Student: What is the target here, and what are we starting from? I have these two sequences. Target, a cobalamin (vitamin B12) biosynthesis protein from Rhodobacterales, possibly just one domain of it: MSDQTVILGMGFKSDAPLFALENAARAACDTTGLVPDVIATLTSKVGHPPFIALAEKLNARIIALAPDDIRGVPTPTASQRIQALFGTGSVAEAVAIAAIPGATLQESRKVSTDNTTTATATAALALAPRKTDK
Starting antibody Fv, heavy chain (HC) then light chain (LC): VH: QVQLVESGGGLVKPGGSLRLSCAASGFTFSDYEMSWVRQAPGKGLEWVGRIRSKQFSYTTDYAAPVKGRFTFSRDDSKNTLYLQMSSLKTEDTALYYCTTIDKEIREIDGLREYWGQGTLVTVSS VL: DIQMTQSPSSLSASVGDRVTITCRASQSVLSDLNWYQQKPGKAPKFLIYAADNLAGGVPSRFRGSGSGTDFTLTISSLQPEDFATYYCQQSLSSPYTFGQGTKVEIK

The two are predicted to dock like this:
């Protein structure tokens, strides 16, 4: 739909390399073929150089979410650790949903796969209306 | 571009009531969380609370000293934030700011936050 | 509520000096720590967010660091326009409490 904004929501460790972010982003986007217009993450993570590099590669706008912006956002994923820290089941899903008014989850959380290290990045995909014609 | 203009401040006696307004322009007001911050004369900054956007059902959070006495509301059709104050105390004397953060990074140089210039509330006998 | 304590309360410095201000939280705020600059008669200016990210339009002589409970604002070479009061604020969970402020004055 040309009237929808595609939102890639991401969660990642502070040391996550670009290839982990790319792997998670690809996993979230490949099943639908959708291309992100917006990439979103926590305010504490938005300055991570690999994340900025991913946004540039995708030609996507960056939206930052505070912990209180995602607290209480219902998510299909139910991580107890994330629930304890942020009051939601998944950072990636919650930031995708909370980034733009009216966003609904399209792809649930995908986790980066890595042949040499443990997974360090997650991604989810949401769709939002661009504008309403009143 | 983005402007926030507070109004409605003035002199009021303890126990009185006052309503502050914050007129917003230059952004889609209905999409943004809005906050109130106050500063007593010669003192530091104090967070008063916030009201969320319609997407978050306009939920509110208040700092403990004002909870039960202050009520935030907003009218998205008028791009206006309101602070209703009641049971005012002398310790509520302060310059009251409205503020909002632009959560989209529009340029490579980081997030921006917008503040009004404040409206003064004086609570005195 | 999370209490934020700044040190020092005030300091005197000359143009060109390196200035360091600290902020301590009563419990961990992760990296959700902001810094503000305020000049007399002006609204506060958003300076640093999430401990170490410069807000839009802030010059690179400002640097934030720290995590958990201990945070630092550094001005690498103080300029005449940097004489102001600086506040930290935690933004992990409401209420988003401020520190008491640090006044930077000309020597």
């Amino acid at each position: 739909m040309s009237d929808q904004t595609v939102i890639l929501g991401m969660g990642f460790k502070s040391d996550a390399p670009l290839f982990a972010l790319e792997n998670a982003a690809r996993a979230a986007c490949d099943t639908t073929g959708l291309v992100p217009d917006v990439i979103a993450t926590l305010t504490s993570k938005v300055g991570h150089p690999p994340f900025i590099a991913l946004a540039e590669k995708l030609n996507a706008r960056i939206i930052a979410l505070a912990p209180d912006d995602i607290r209480g956002v219902p998510t299909p994923t139910a991580s107890q650790r994330i629930q304890a820290l942020f009051g939601t089941g998944s950072v990636a899903e919650a930031v995708a949903i909370a980034a733009i008014p009216g966003a609904t989850l399209q792809e649930s959380r995908k986790v980066s796969t890595d042949n040499t290290t443990t997974a360090t990045a997650t991604a989810a995909l949401a769709l939002a209306p661009r504008k309403t014609d009143k | 571009q983005v402007q926030l203009v507070e109004s409605g401040g003035g002199l009021v006696k303890p126990g009185g009531s006052l309503r502050l307004s914050c007129a917003a322009s230059g952004f889609t007001f209905s999409d943004y969380e809005m906050s109130w911050v106050r500063q007593a004369p010669g003192k530091g900054l104090e967070w008063v609370g916030r009201i969320r956007s319609k997407q978050f059902s306009y939920t509110t959070d208040y700092a403990a000293p004002v909870k039960g006495r202050f009520t935030f509301s907003r009218d998205d059709s008028k791009n206006t934030l309101y602070l209703q104050m009641s049971s005012l105390k002398t310790e509520d004397t302060a310059l009251y700011y409205c503020t909002t953060i632009d959560k989209e990074i529009r340029e490579i140089d980081g997030l921006r936050e917008y503040w009004g210039q404040g409206t003064l509330v004086t609570v005195s006998s | 509520d999370i209490q934020m304590t700044q040190s020092p309360s005030s300091l005197s410095a000359s143009v060109g000096d390196r200035v360091t201000i600290t902020c301590r939280a009563s419990q961990s705020v992760l990296s959700d720590l902001n810094w503000y600059q305020q000049k007399p008669g002006k609204a506060p200016k958003f300076l640093i967010y999430a401990a170490d990210n410069l807000a839009g339009g802030v010059p690179s002589r400002f640097r934030g660091s720290g995590s958990g409970t201990d945070f630092t604002l550094t001005i690498s070479s103080l300029q005449p326009e940097d004489f102001a009061t600086y506040y930290c604020q935690q933004s992990l969970s409401s209420p988003y409490t401020f520190g008491q402020g640090t006044k930077v004055e000309i020597k």

Tutor: Numbering runs straight along each chain, not by an antibody scheme. The site on the target mixes characters. P67, D68 and D69 form an acidic patch beside a proline, I62, I63 and A64 make a greasy strand, and R61, R71 and K131 add positive charge. T43, S44 and V46 lie on a neighbouring helix. Structures and effects alike are computed from modelled interfaces, not measured, so whether any of these designs really binds is unknown.

Student: Let me begin in CDR-H3. HC K103 pairs with target A64 through a backbone-to-backbone hydrogen bond. What's the verdict on HC K103P?

Tutor: Favourable: binding is predicted to improve plainly, so K103P joins the reference. P103 keeps the backbone bond to A64, and the neighbouring HC E104 now also packs against target R61. Proline is stiffer than lysine, which may help hold the loop in shape, though that is an inference.

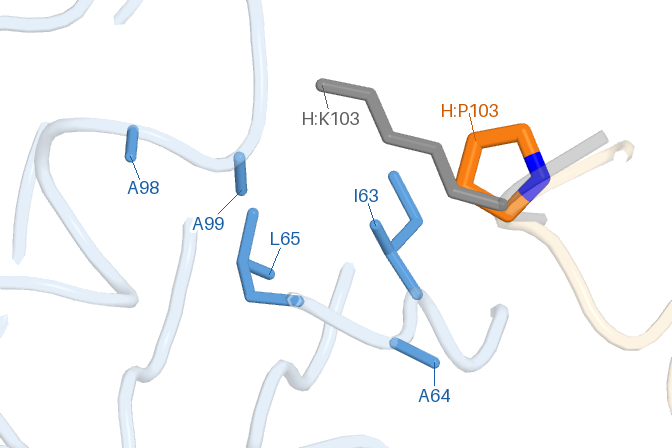
Close-up of HC K103P, with the old side chain in gray, the new one in orange and target residues I63, A64, L65, A98 and A99 in blue. These views use one predicted model apiece and draw its polar contacts as dashes; the text counts only contacts that most of the models share.

Student: Now CDR-H2. The side chain of HC R52 hydrogen-bonds to the backbone of target D68. After R52H, does binding to the target go down?

Tutor: Yes, it goes down, and by a large margin in the prediction. The reference stays as it is. The model can't place this variant reliably, so there are no new contacts to read. A likely reason is that histidine is shorter than arginine and mostly uncharged at neutral pH, a poorer match for an acidic patch.

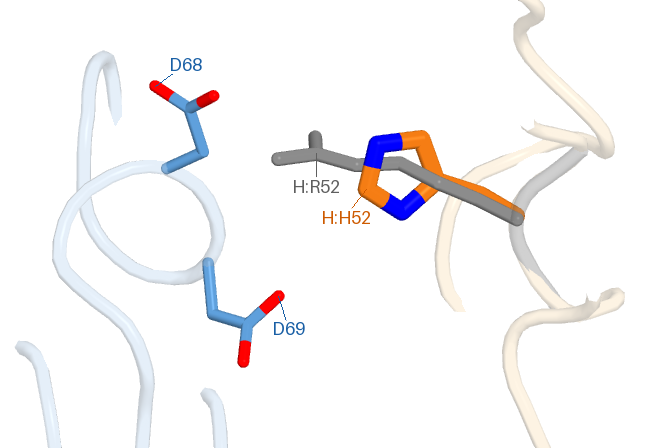
Close-up of HC R52H, laid onto the earlier design's pose, with target residues D68 and D69.

Student: HC R50, also in CDR-H2, forms a salt bridge with target D68. Suppose R50N were introduced. What would happen to binding?

Tutor: It would probably weaken greatly, according to the prediction, and the replacement is dropped. Again the model offers no dependable position for the new side chain. Asparagine is polar but neutral, so it can't form the salt bridge, and that loss probably matters.

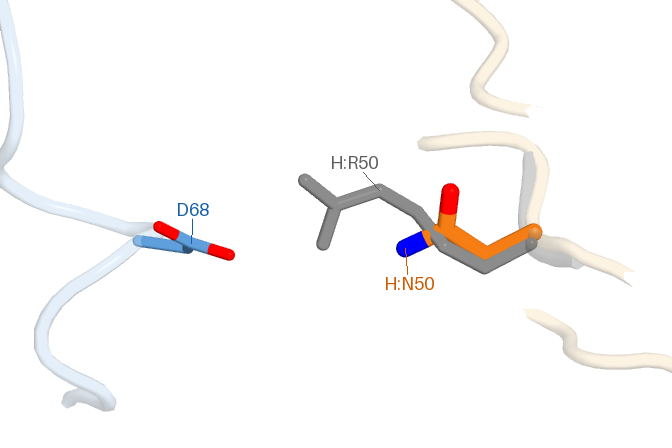
Close-up of HC R50N, laid onto the earlier design's pose, with target residue D68.

Student: Next, a double replacement, HC E104I + LC S31A. In CDR-H3, E104 has a salt bridge with target R61 and packs on R61 and I63. In CDR-L1, S31 only grazes target S44. Up, down or flat?

Tutor: Down, with a large predicted loss, so neither replacement is kept. The modelled complex is too uncertain to show what replaces the old contacts. Isoleucine can't keep the salt bridge to R61, which may contribute, but the two changes come together and can't be judged separately.

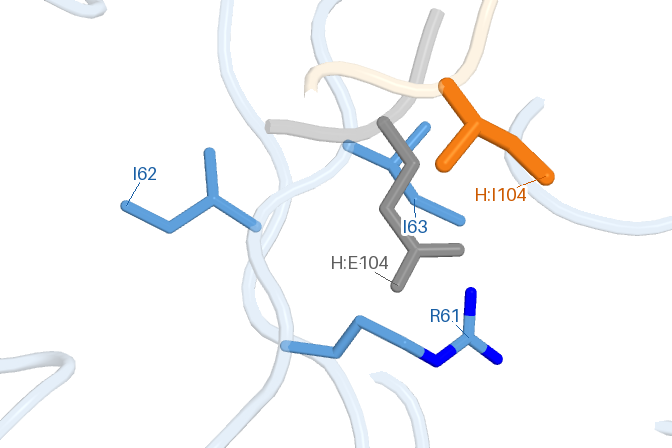
Close-up of HC E104I, with target residues R61, I62 and I63.

Student: In CDR-L3, LC L92 packs on target P67, and its backbone hydrogen-bonds to target R71. What's the verdict on L92I?

Tutor: Neutral: predicted binding is about the same, and the reference keeps L92. I92 still packs on P67 and keeps the backbone bond to R71. The two side chains are similar in size and equally greasy, which probably explains the tie.

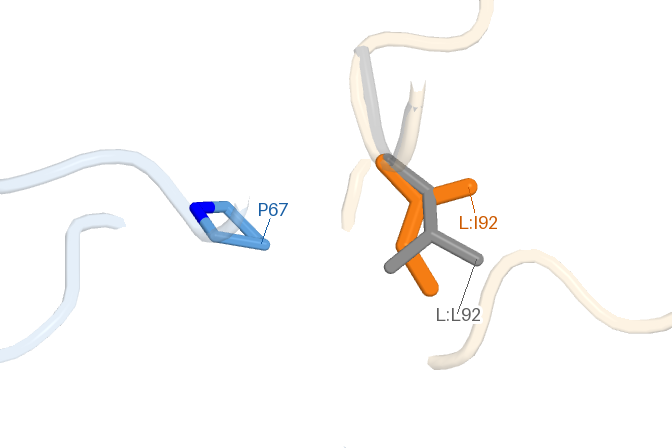
Close-up of LC L92I, with target residue P67.

Student: What about a larger side chain there, with a second change on the heavy chain: HC R52S + LC L92F? R52 still bonds to the backbone of target D68, and L92 still has P67 and R71. Does binding go down?

Tutor: Yes, the predicted drop is large, and the reference is unchanged. No trustworthy arrangement emerges at either position. Serine is short and uncharged, so losing the arginine could account for much of this, but the pair leaves the effect of phenylalanine at LC 92 unknown.

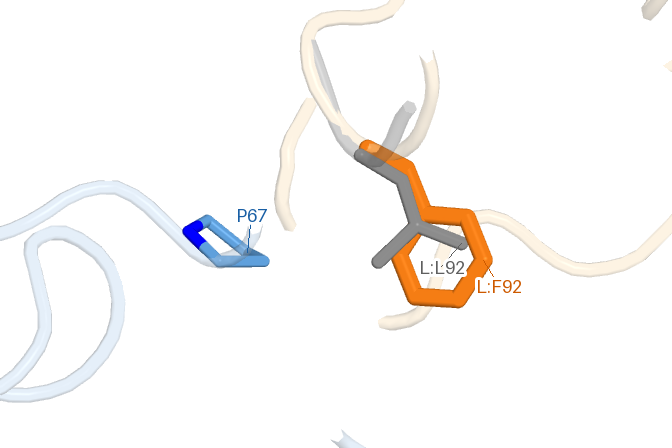
Close-up of LC L92F, laid onto the earlier design's pose, with target residue P67.

Student: Suppose LC S31I + A50F were introduced. S31 in CDR-L1 is at the margin, just reaching target S44, while A50 in CDR-L2 packs on target T43 and S44. What would happen?

Tutor: Binding would probably weaken, and the computed effect is large, so both positions stay as they were. The model doesn't settle on a believable fit. Both new side chains are much bulkier, and there may be too little room for them beside T43 and S44. Which one does more harm can't be told.

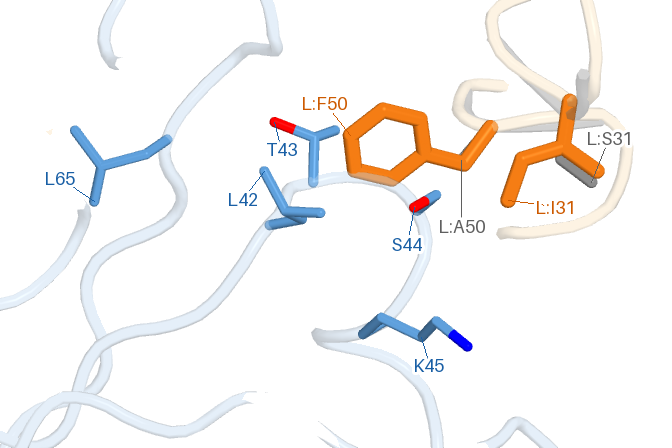
Close-up of LC S31I + A50F, laid onto the earlier design's pose, with target residues L42, T43, S44, K45 and L65.

Student: Back to LC L92, against target P67 and R71, but this time going smaller and alone. Up, down or flat for L92A?

Tutor: Down, and far down in the prediction. L92 remains. The new contacts can't be read with confidence. Alanine is still greasy but much smaller, so it probably covers less of P67, whereas isoleucine, close to leucine in size, made no difference.

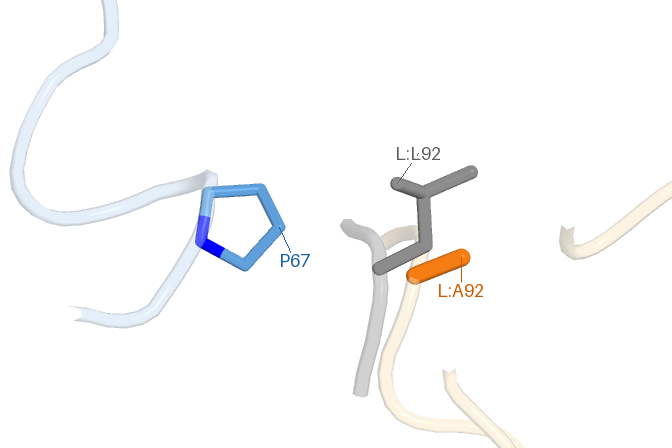
Close-up of LC L92A, with target residue P67.

Student: What's the verdict on HC S30N + F56L? S30, in CDR-H1, hydrogen-bonds to target K131, and F56, in CDR-H2, packs on target D69 and A98.

Tutor: Unfavourable, with much weaker binding predicted, so the reference doesn't move. The new side chains have no reliable modelled position. Leucine lacks the flat aromatic ring of phenylalanine, which may cost some packing, but S30N could be responsible instead.

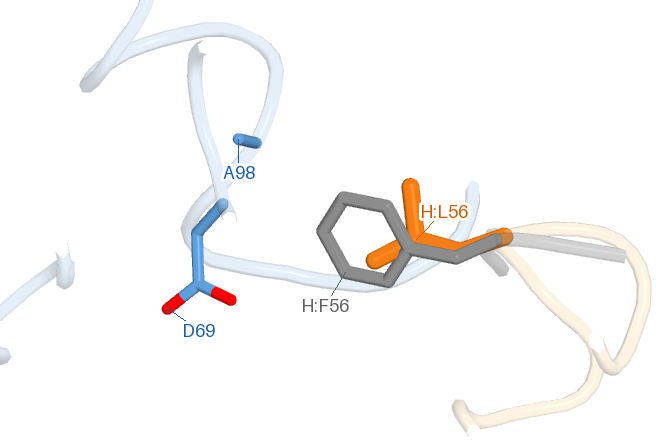
Close-up of HC F56L, laid onto the earlier design's pose, with target residues D69 and A98.

Student: HC E33, in CDR-H1, sits near target D69, and both are negative. HC E104 has its salt bridge with R61 and packs on R61 and I63. If both change, as E33R + E104I, does binding go down?

Tutor: No, it goes up instead, and the predicted gain is large. Both replacements join K103P in the reference. R33 now packs on D68 and forms salt bridges with D68 and D69, while I104 packs on I63 without the R61 bridge. Nearby, HC R50 also packs on D68, and R52 adds a salt bridge with D68 and a bond to the backbone of R71. One contact disappears, the bond from the backbone of LC S94 to D68. Swapping a repelling charge for an attracting one is a likely reason, though the pair doesn't isolate it.

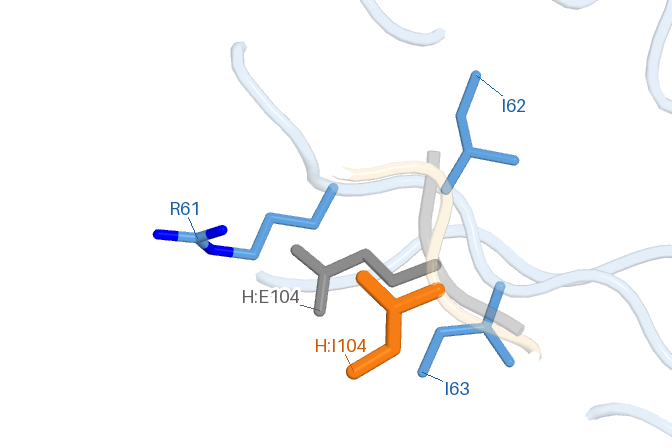
Close-up of HC E104I, with target residues R61, I62 and I63.

Student: Suppose HC P103L + LC N53L were introduced into this new reference. P103 holds the backbone bond to target A64, and N53, in CDR-L2, sits at the edge near target G47. What would happen?

Tutor: Binding would probably weaken; the predicted loss is plain rather than large, and the reference stays. L103 keeps the bond to A64, L53 now packs on G47, and HC D61 is no longer close to the like-charged D68. Those contacts don't explain the loss.

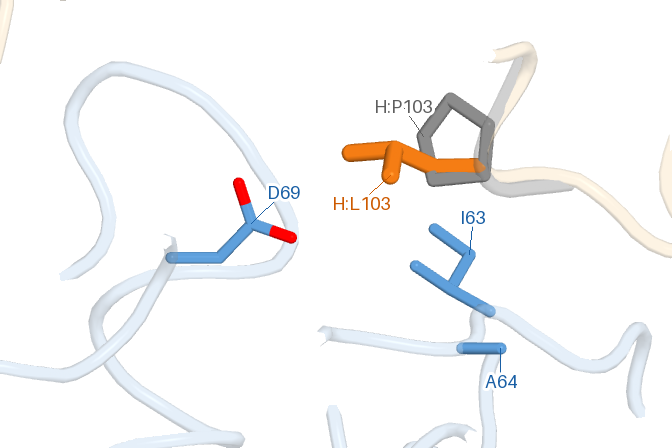
Close-up of HC P103L, with target residues I63, A64 and D69.

Student: HC R33 now packs on target D68 and bridges D68 and D69. Up, down or flat for R33G alone?

Tutor: Down, with a large predicted loss, so R33 stays. The variant has no convincing modelled placement. Glycine has no side chain, so it can offer neither the charge nor the packing, which is probably why.

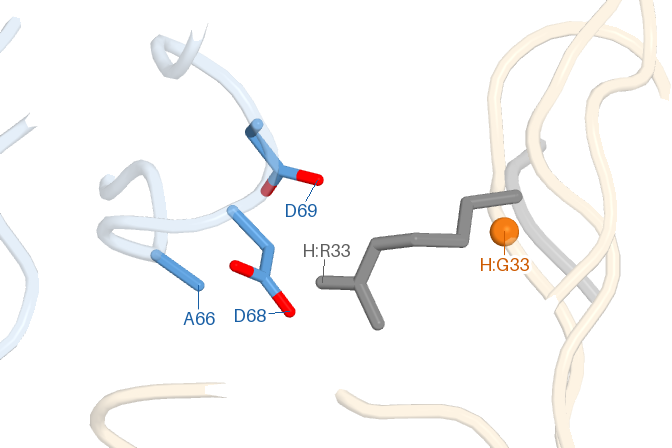
Close-up of HC R33G, with target residues A66, D68 and D69.

Student: And the verdict on HC R33S + L111Q? R33 has the same contacts with D68 and D69, and L111, in CDR-H3, packs on target A64.

Tutor: Unfavourable: the prediction is for much weaker binding, and both originals are retained. Once more, no new contacts can be trusted. Serine can't supply arginine's positive charge, which probably hurts, while the share due to polar glutamine facing A64 remains unclear.

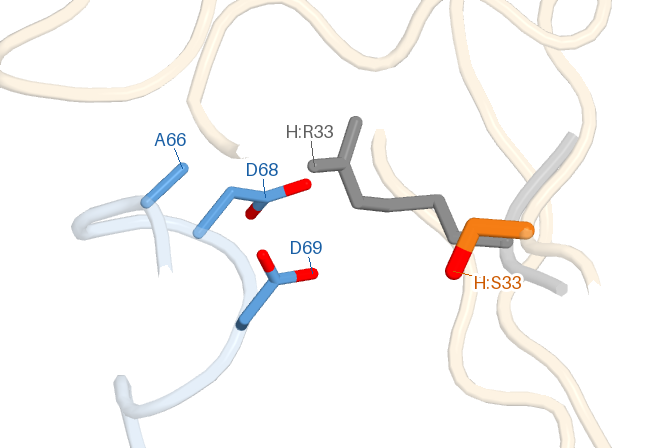
Close-up of HC R33S, laid onto the earlier design's pose, with target residues A66, D68 and D69.

Student: LC L30, in CDR-L1, packs on target F86. After L30D, does binding go down?

Tutor: Yes, a plain drop is predicted, and L30 is kept. D30 finds no lasting contact on the target. Also gone are the R33 salt bridge with D68, the packing of LC Y49 on T43 and the LC L92 backbone bond to R71. A charged side chain is a poor partner for greasy F86, which is the likely starting point.

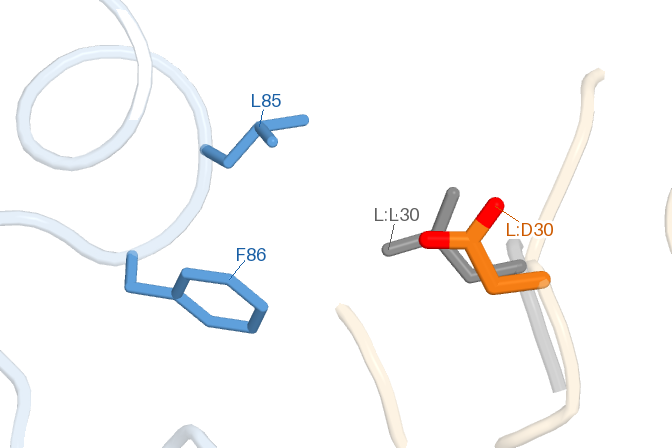
Close-up of LC L30D, with target residues L85 and F86.

Student: So which design ends up best?

Tutor: The one carrying HC E33R + K103P + E104I, predicted to bind far better than the start. Final design, heavy chain then light chain: VH: QVQLVESGGGLVKPGGSLRLSCAASGFTFSDYRMSWVRQAPGKGLEWVGRIRSKQFSYTTDYAAPVKGRFTFSRDDSKNTLYLQMSSLKTEDTALYYCTTIDPIIREIDGLREYWGQGTLVTVSS VL: DIQMTQSPSSLSASVGDRVTITCRASQSVLSDLNWYQQKPGKAPKFLIYAADNLAGGVPSRFRGSGSGTDFTLTISSLQPEDFATYYCQQSLSSPYTFGQGTKVEIK

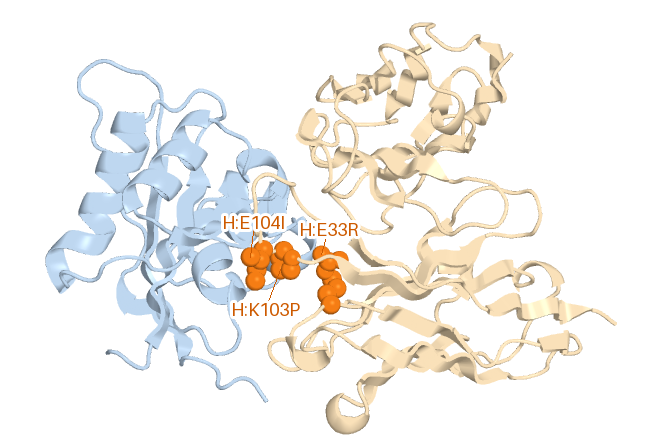
The whole final complex, with the target in pale blue, the binder in pale orange and the side chains that differ from the start as orange spheres.

Student: What does this target want from a binder, then?

Tutor: Above all, the predictions favor positive charge facing D68 and D69. HC R50 and R52 each fail badly when replaced alone by a neutral or mostly neutral side chain, and so does R33 once it is in place. Glutamate at HC 33 looks like a poor choice, though its removal was tested only together with E104I.

On the light chain, the predictions favor a greasy side chain of leucine's size at LC 92 against P67. Isoleucine serves equally well, alanine is too small, and phenylalanine is unresolved. LC 30 should stay greasy against F86, and aspartate is best avoided there. Small residues at LC 31 and 50 look safer than large ones near T43 and S44, although the bulky pair was tried only together.

In CDR-H3, proline is favored over lysine at HC 103, while leucine there is clouded by its partner change. Isoleucine at HC 104 depends on its company: it sits in a losing pair with LC S31A and a winning pair with HC E33R, so it is no rule by itself. Keeping F56 against V73 and A98, and L111 against A64, is the cautious choice, since their replacements failed only in pairs.